Interviewer: What is the target?

Designer: A scavenger receptor cysteine-rich (SRCR) domain from a protein of the starfish Patiria pectinifera.

Interviewer: Our binder is a nanobody, and both chains are numbered sequentially, without antibody numbering.

The target sequence: LRLAGGRTPLEGRVEVFHDGQWGTVCDDGWDLLDAKVVCTQLGNYEALSAKCCANFGQGTGPILIDGLACNGNEDLIEDCRHEGWGSHNCQHYEDAGVVCT

The starting nanobody: QVQLVESGGGLVQPGGSLRLSCVASGFTDIVISDNWFRQAPGKEREFVAGVSVVLGKTYYADSVKGRFTVSRDDAKNTVYLQMNSLKPEDTGVYYCKRKGGVNNRVLWGQGTQVTVSS

Modelled complex:
Amino acid sequence: LRLAGGRTPLEGRVEVFHDGQWGTVCDDGWDLLDAKVVCTQLGNYEALSAKCCANFGQGTGPILIDGLACNGNEDLIEDCRHEGWGSHNCQHYEDAGVVCT
Amino acid sequence: QVQLVESGGGLVQPGGSLRLSCVASGFTDIVISDNWFRQAPGKEREFVAGVSVVLGKTYYADSVKGRFTVSRDDAKNTVYLQMNSLKPEDTGVYYCKRKGGVNNRVLWGQGTQVTVSS
């Protein structure tokens, strides 16, 4: 898990590592509960906001997660429900981002 | 109840044109994006064209660039897909997808069949 394209290490496009590749998360259904899990996983940070629409720029790798539905209490983003690794109906202009604090 | 309804599909000869409409009834949220997808039998659903309202830009799959045009009419809550120079490979069920501002929620239409055949 990493953030890319932000002005600080605590903000950016959410990227996950799966099957030897870094990939992005589609912003379909992307909300603050999802952001909470990401920020917690990064280093127990708080989630300030969930960003849609490639707010931090479009990624170039595969879109690995679509329809992420975290409860907010998961330890890892991969523990949240989603459409399956690499299964999506998105484009990179829909890449999800976060701002952690 | 919010609903997306596609129309305008049909049977057309190669080289012909069709204009698809997607009417979003009951939708009161802010529109983030409107996209068109298509699916041929036995194949995965694929992106065709879309408009990001937030970015103010339109996007097209390489296979349709120069032939298809996506547009929106906000007053009618409608998204259009103008399809020109149609090819047999454009055959499939065309779906509209809308993303709204409340939690980036996604709505899908039920699809309209497009058949390009001589």
């Amino acid at each position: 898990l990493r953030l890319a394209g932000g002005r600080t290490p605590l903000e950016g496009r959410v990227e996950v590592f799966h099957d030897g590749q870094w990939g992005t998360v589609c912003d379909d259904g992307w909300d603050l509960l999802d952001a909470k899990v990401v920020c917690t996983q990064l280093g127990n940070y708080e989630a300030l906001s969930a960003k849609c629409c490639a707010n931090f720029g479009q990624g170039t790798g595969p879109i690995l997660i679509d329809g992420l539905a975290c409860n907010g209490n998961e330890d890892l983003i991969e523990d949240c429900r989603h459409e399956g690794w690499g299964s999506h109906n998105c484009q990179h202009y829909e890449d999800a981002g976060v701002v952690c604090t | 109840q919010v609903q997306l309804v596609e129309s305008g599909g049909g049977l057309v000869q190669p080289g012909g044109s069709l204009r698809l409409s997607c009417v979003a009834s009951g939708f009161t949220d802010i529109v983030i994006s409107d996209n068109w997808f298509r699916q041929a039998p036995g194949k995965e659903r694929e992106f065709v064209a879309g408009v990001s309202v937030v970015l103010g830009k339109t996007y097209y799959a390489d296979s349709v660039k120069g032939r298809f045009t996506v547009s929106r009419d906000d007053a009618k809550n409608t998204v259009y897909l103008q399809m020109n120079s149609l090819k047999p490979e454009d055959t499939g069920v065309y779906y509209c997808k809308r993303k709204g501002g409340v939690n980036n929620r996604v709505l899908w239409g039920q699809g309209t069949q497009v058949t390009v055949s001589s």

Where is the site?

Designer: Mostly on target loops: the acidic stretch around Asp27 and Asp28, the segment from Ala50 to Ala54, which begins in a strand, and Asn89 to Glu94. All structures and effects here are computed, from comparisons of predicted interfaces, and none is measured.

Interviewer: Does p.Asn104Tyr, in CDR3, cost us any binding?

Designer: No, it gains predicted binding and becomes the template. Asn104 rests on the target's Gly29 and hydrogen-bonds to the backbones of Gly29 and Trp30. Tyrosine keeps the Gly29 bond, trades the other for one to the Ala50 backbone, and packs against the target's Trp30, Lys51 and Cys52. Its ring probably covers surface that asparagine cannot reach.

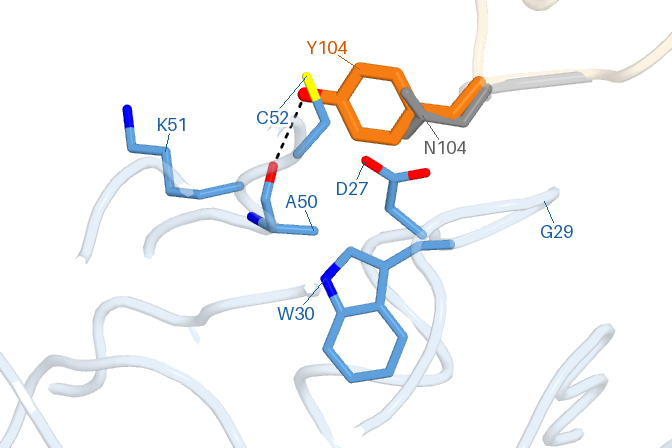
The p.Asn104Tyr mutation near the target's Gly29, Trp30 and Ala50 to Cys52, with the old side chain gray, the new one orange and target residues blue. Only one of the repeated predictions is pictured each time, with dashes for its possible hydrogen bonds; a bond that most other predictions lack is treated as absent in the text.

Interviewer: My colleague thinks p.Ser52Asp, in CDR2, binds more poorly than the template. Is that true?

Designer: Yes, it is predicted to be far poorer. Both residues lie against the target's Tyr93, but the binder's Ile32 and Val54 lose the target's Cys52 and Cys53, and its Lys97 loses a hydrogen bond to Asn89. A charge beside that ring may unsettle the wider fit.

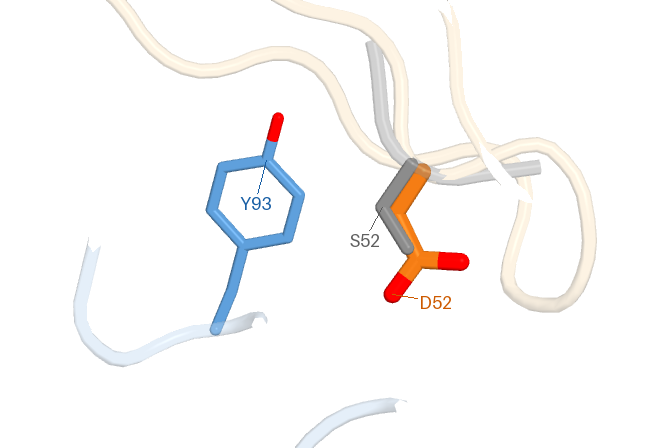
The p.Ser52Asp mutation beside the target's Tyr93.

Interviewer: Would p.Tyr104Trp be a gain or a loss?

Designer: A predicted loss. Tryptophan covers much the same patch but lacks the hydrogen bond to the target's Ala50. The binder's Phe47 gains contact with Tyr93, while its Ile32 leaves Cys52. A larger ring apparently cannot replace tyrosine's fit and hydroxyl.

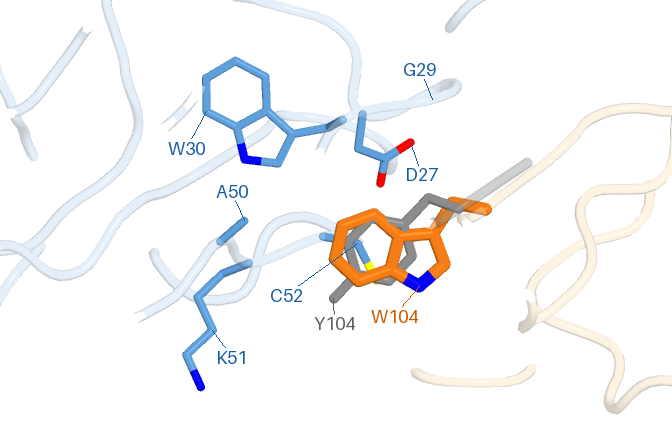
The p.Tyr104Trp mutation near the target's Trp30 and Ala50 to Cys52.

Interviewer: Does p.Lys97Arg, in CDR3, cost us anything?

Designer: Yes, a great deal of predicted binding. Like lysine, arginine forms salt bridges with the target's Asp28 and Glu94 and hydrogen bonds with Asn89, so the contacts don't explain the loss.

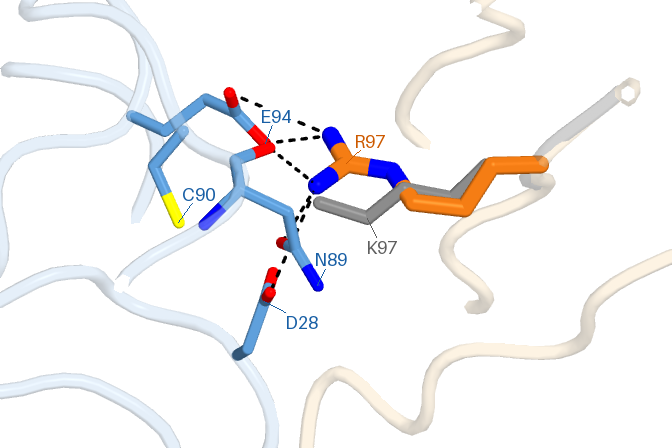
The p.Lys97Arg mutation among the target's Asp28, Asn89 and Glu94.

Interviewer: Is my colleague right that p.Tyr104Ser weakens binding?

Designer: Yes, greatly, in the prediction. Only the backbone bond to the target's Gly29 survives. Serine has a hydroxyl, but seems too short to reach Ala50 or cover Trp30, Lys51 and Cys52.

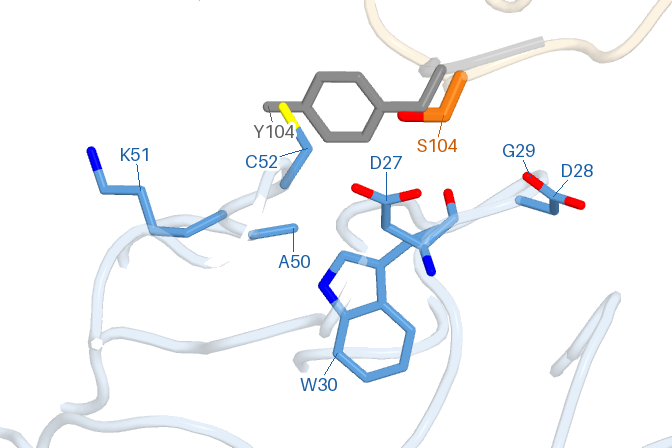
The p.Tyr104Ser mutation near the target's Gly29, Trp30 and Ala50 to Cys52.

Interviewer: Is p.Tyr59Leu, in CDR2, a gain or a loss?

Designer: A computed loss. Tyrosine lies against the target's Tyr93, and leucine touches both Tyr93 and Gln91. Despite that extra neighbor, an aliphatic side chain may suit Tyr93 less well than another ring does.

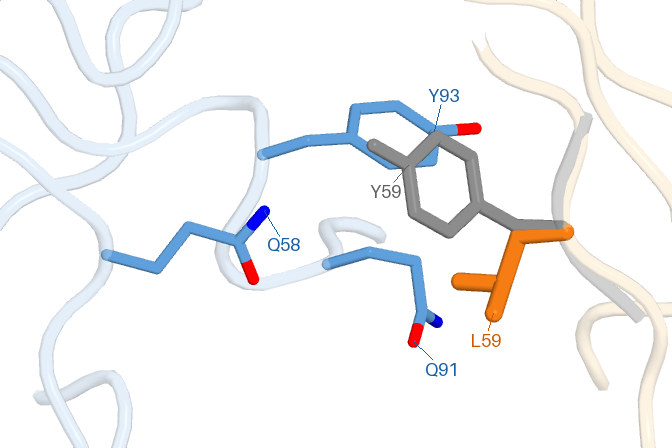
The p.Tyr59Leu mutation near the target's Gln58, Gln91 and Tyr93.

Interviewer: Is there a cost to p.Asn103Tyr, in CDR3?

Designer: Yes, predicted binding falls. Asparagine sits against the target's Asp31, whereas tyrosine only grazes Gly29, Trp30 and Asp31. The ring seems to find nowhere to settle.

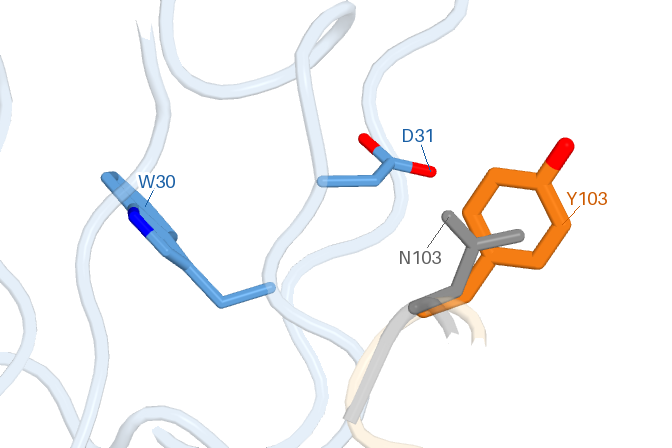
The p.Asn103Tyr mutation near the target's Trp30 and Asp31.

Interviewer: My colleague expects poorer binding from p.Gly50Asp, in CDR2. Do the predictions agree?

Designer: Yes, it comes out far poorer. Glycine hardly meets the target's Tyr93. Aspartate presses against it, as the binder's Phe47 now does, but the binder's Asn35 loses its hydrogen bond to that ring and its Ser52 loses contact. The added bulk and charge probably disturb how Tyr93 is held.

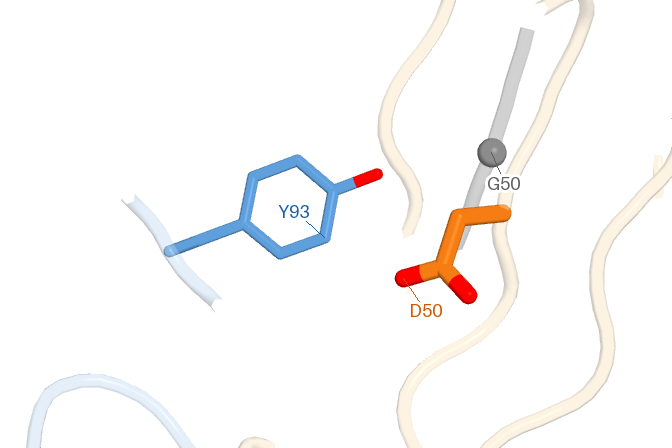
The p.Gly50Asp mutation beside the target's Tyr93.

Interviewer: Would p.Lys97Tyr help or hurt?

Designer: It is predicted to hurt badly, with no reliable binding arrangement emerging. New contacts therefore can't be read, but neutral tyrosine cannot reproduce lysine's salt bridges to the target's Asp28 and Glu94. Since arginine also fares badly, shape likely matters along with charge.

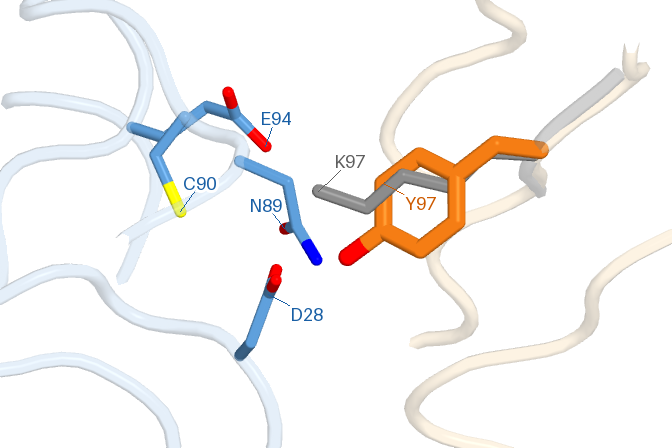
The p.Lys97Tyr mutant laid onto the template's pose, near the target's Asp28, Asn89 and Glu94.

Interviewer: Does p.Tyr104Lys cost us binding?

Designer: Yes, modelled binding drops. Lysine keeps the bonds to the target's Gly29 and Ala50, adds one to the Trp30 backbone, and lies along Gly29, Trp30 and Cys52. It misses Lys51, however, and the binder's Ile32 loses Cys52. A flexible chain may be only a partial substitute for a flat ring.

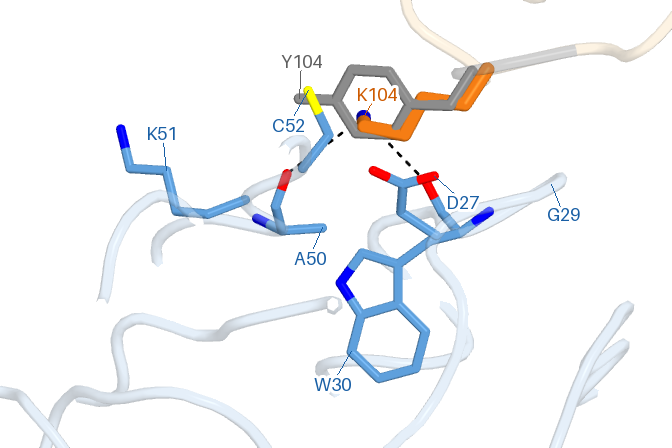
The p.Tyr104Lys mutation near the target's Gly29, Trp30 and Ala50 to Cys52.

Interviewer: Is p.Asn35Ile, in CDR1, a poorer binder, as my colleague suspects?

Designer: Yes, far poorer by prediction, and its placement on the target is uncertain. Asn35 hydrogen-bonds to the target's Tyr93, which isoleucine's nonpolar side chain cannot do. That may be the reason.

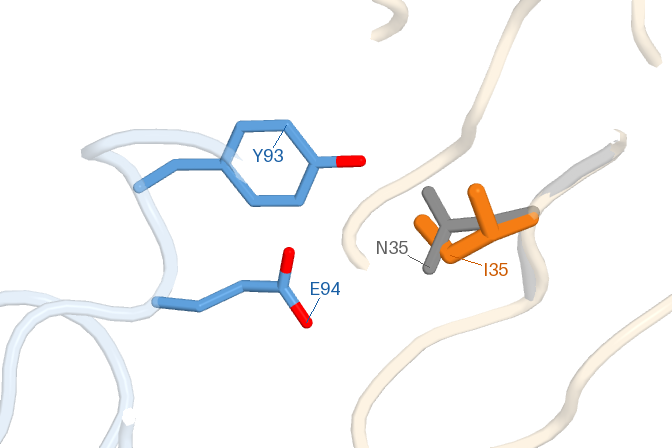
The p.Asn35Ile mutant laid onto the template's pose, near the target's Tyr93 and Glu94.

Interviewer: Gain or loss for p.Tyr104Ile?

Designer: A large predicted loss, without a trustworthy pose. Short, branched isoleucine presumably can neither span the target's Trp30, Lys51 and Cys52 nor supply tyrosine's hydrogen bond to Ala50.

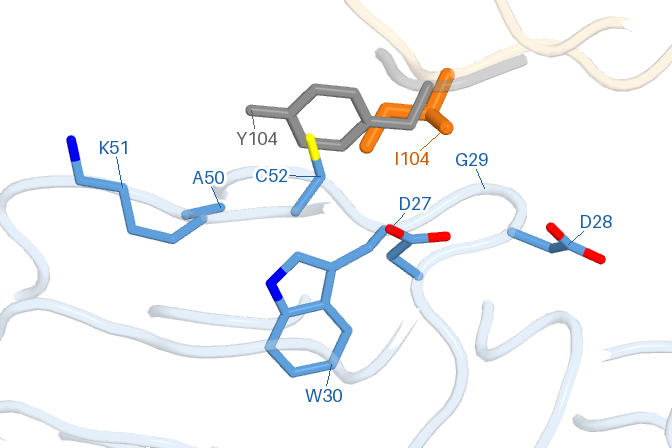
The p.Tyr104Ile mutation near the target's Gly29, Trp30 and Ala50 to Cys52.

Interviewer: Do we pay anything for p.Ile32Leu, in CDR1?

Designer: No, predicted binding improves, and this mutant becomes the template, keeping Tyr104. The contact moves from the target's Cys52 to Cys53. Elsewhere, the binder's Leu55 meets Tyr93, its Tyr59 hydrogen-bonds to Gln58, and its Lys97 packs against Asn89. Shifting the side chain's branch point may let the surrounding loops seat better.

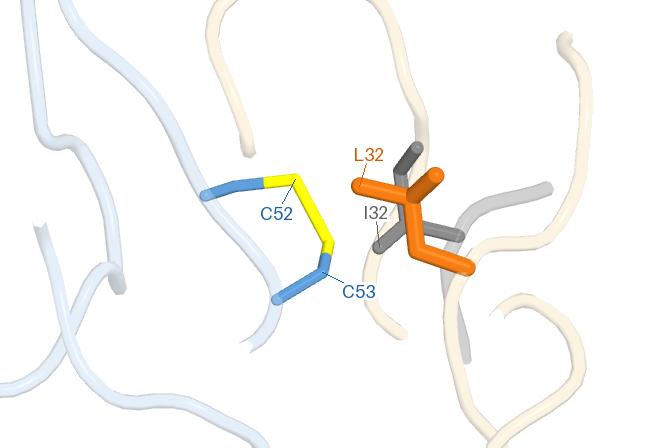
The p.Ile32Leu mutation beside the target's Cys52 and Cys53.

Interviewer: My colleague thinks p.Ser33Val, also in CDR1, binds more poorly than this template. Is that so?

Designer: No, it is predicted to bind more strongly, and we carry it forward. Serine only brushes the target's Tyr93, while valine packs against Tyr93 and Glu94, probably filling a small gap. The binder's Asn35 gains a hydrogen bond to Glu94 and its Phe47 reaches Tyr93, although its Lys97 gives up the packing against Asn89.

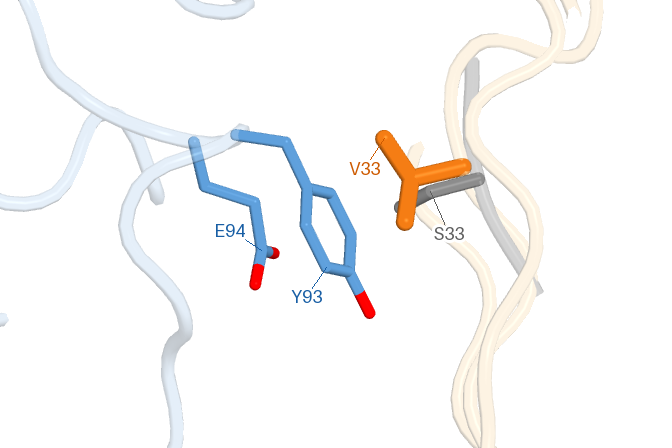
The p.Ser33Val mutation beside the target's Tyr93 and Glu94.

Interviewer: On this template, would p.Tyr104Ile be a gain or a loss?

Designer: Again a large predicted loss, now with a readable pose. Isoleucine touches the target's Asp27 and Cys52, but the Trp30 and Lys51 contacts and the bonds to Gly29 and Ala50 disappear. Hydrophobicity alone seems insufficient.

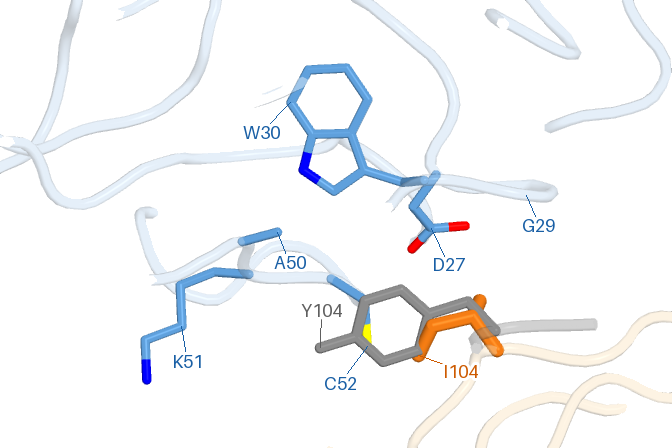
The p.Tyr104Ile mutation near the target's Asp27, Gly29, Trp30 and Ala50 to Cys52.

Interviewer: Does p.Asn35Phe cost us anything?

Designer: Yes, predicted binding falls sharply, and no dependable pose appears. Asn35 now rests against the target's Tyr93 and hydrogen-bonds to both it and Glu94. Phenylalanine, like isoleucine, cannot make those side-chain bonds, and it may also crowd the spot.

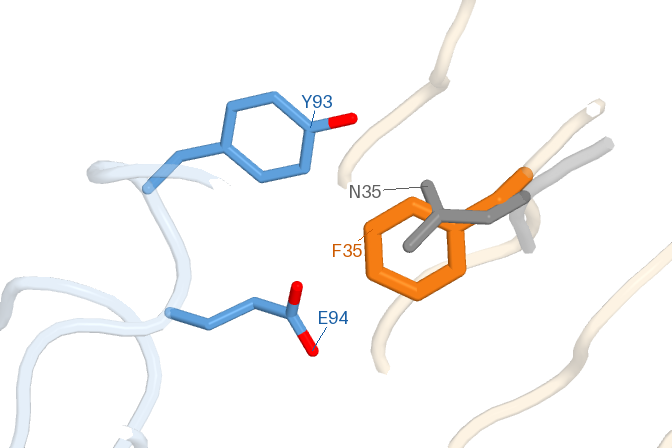
The p.Asn35Phe mutation near the target's Tyr93 and Glu94.

Interviewer: Which design is best overall?

Designer: The mutant p.Ile32Leu + p.Ser33Val + p.Asn104Tyr. It is predicted to bind far better than the starting nanobody, with a confidently modelled interface.

Its sequence: QVQLVESGGGLVQPGGSLRLSCVASGFTDIVLVDNWFRQAPGKEREFVAGVSVVLGKTYYADSVKGRFTVSRDDAKNTVYLQMNSLKPEDTGVYYCKRKGGVNYRVLWGQGTQVTVSS

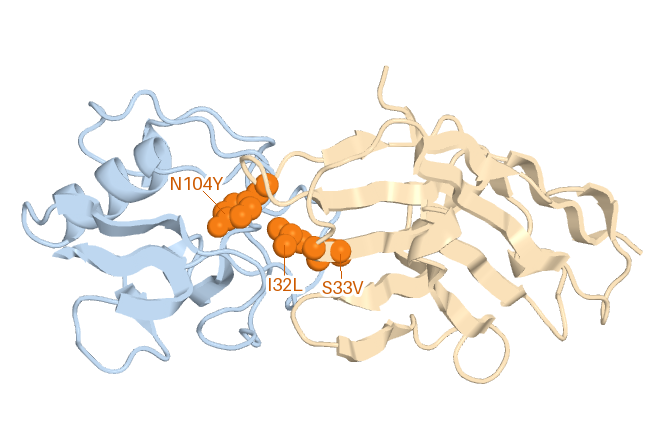
The whole final complex, with the target pale blue, the binder pale orange and side chains that differ from the start as orange spheres.

Interviewer: So what does this target want from a binder?

Designer: The predictions favor a close, uncharged enclosure for the target's Tyr93, built from the binder's Val33, Phe47, Ser52, Leu55 and Tyr59, with polar Asn35 bonding to Tyr93 and Glu94. The target's acidic Asp27, Asp28 and Glu94 pair with the binder's Lys97 and Lys99, though only position 97 is probed by mutation.

At binder position 104 they favor tyrosine, which combines a flat ring over the target's Trp30, Lys51 and Cys52 with a hydrogen bond to Ala50. At 32 they prefer leucine, against the target's Cys53. The binder's framework residues Phe37 and Trp108, both unmutated, rest on the target's Asn89.

On the binder, the predictions argue against aspartate at 50 or 52, large nonpolar residues at 35, arginine or tyrosine at 97, leucine at 59 and tyrosine at 103. At 104, tryptophan and lysine fall short, and serine and isoleucine are the ones most to avoid.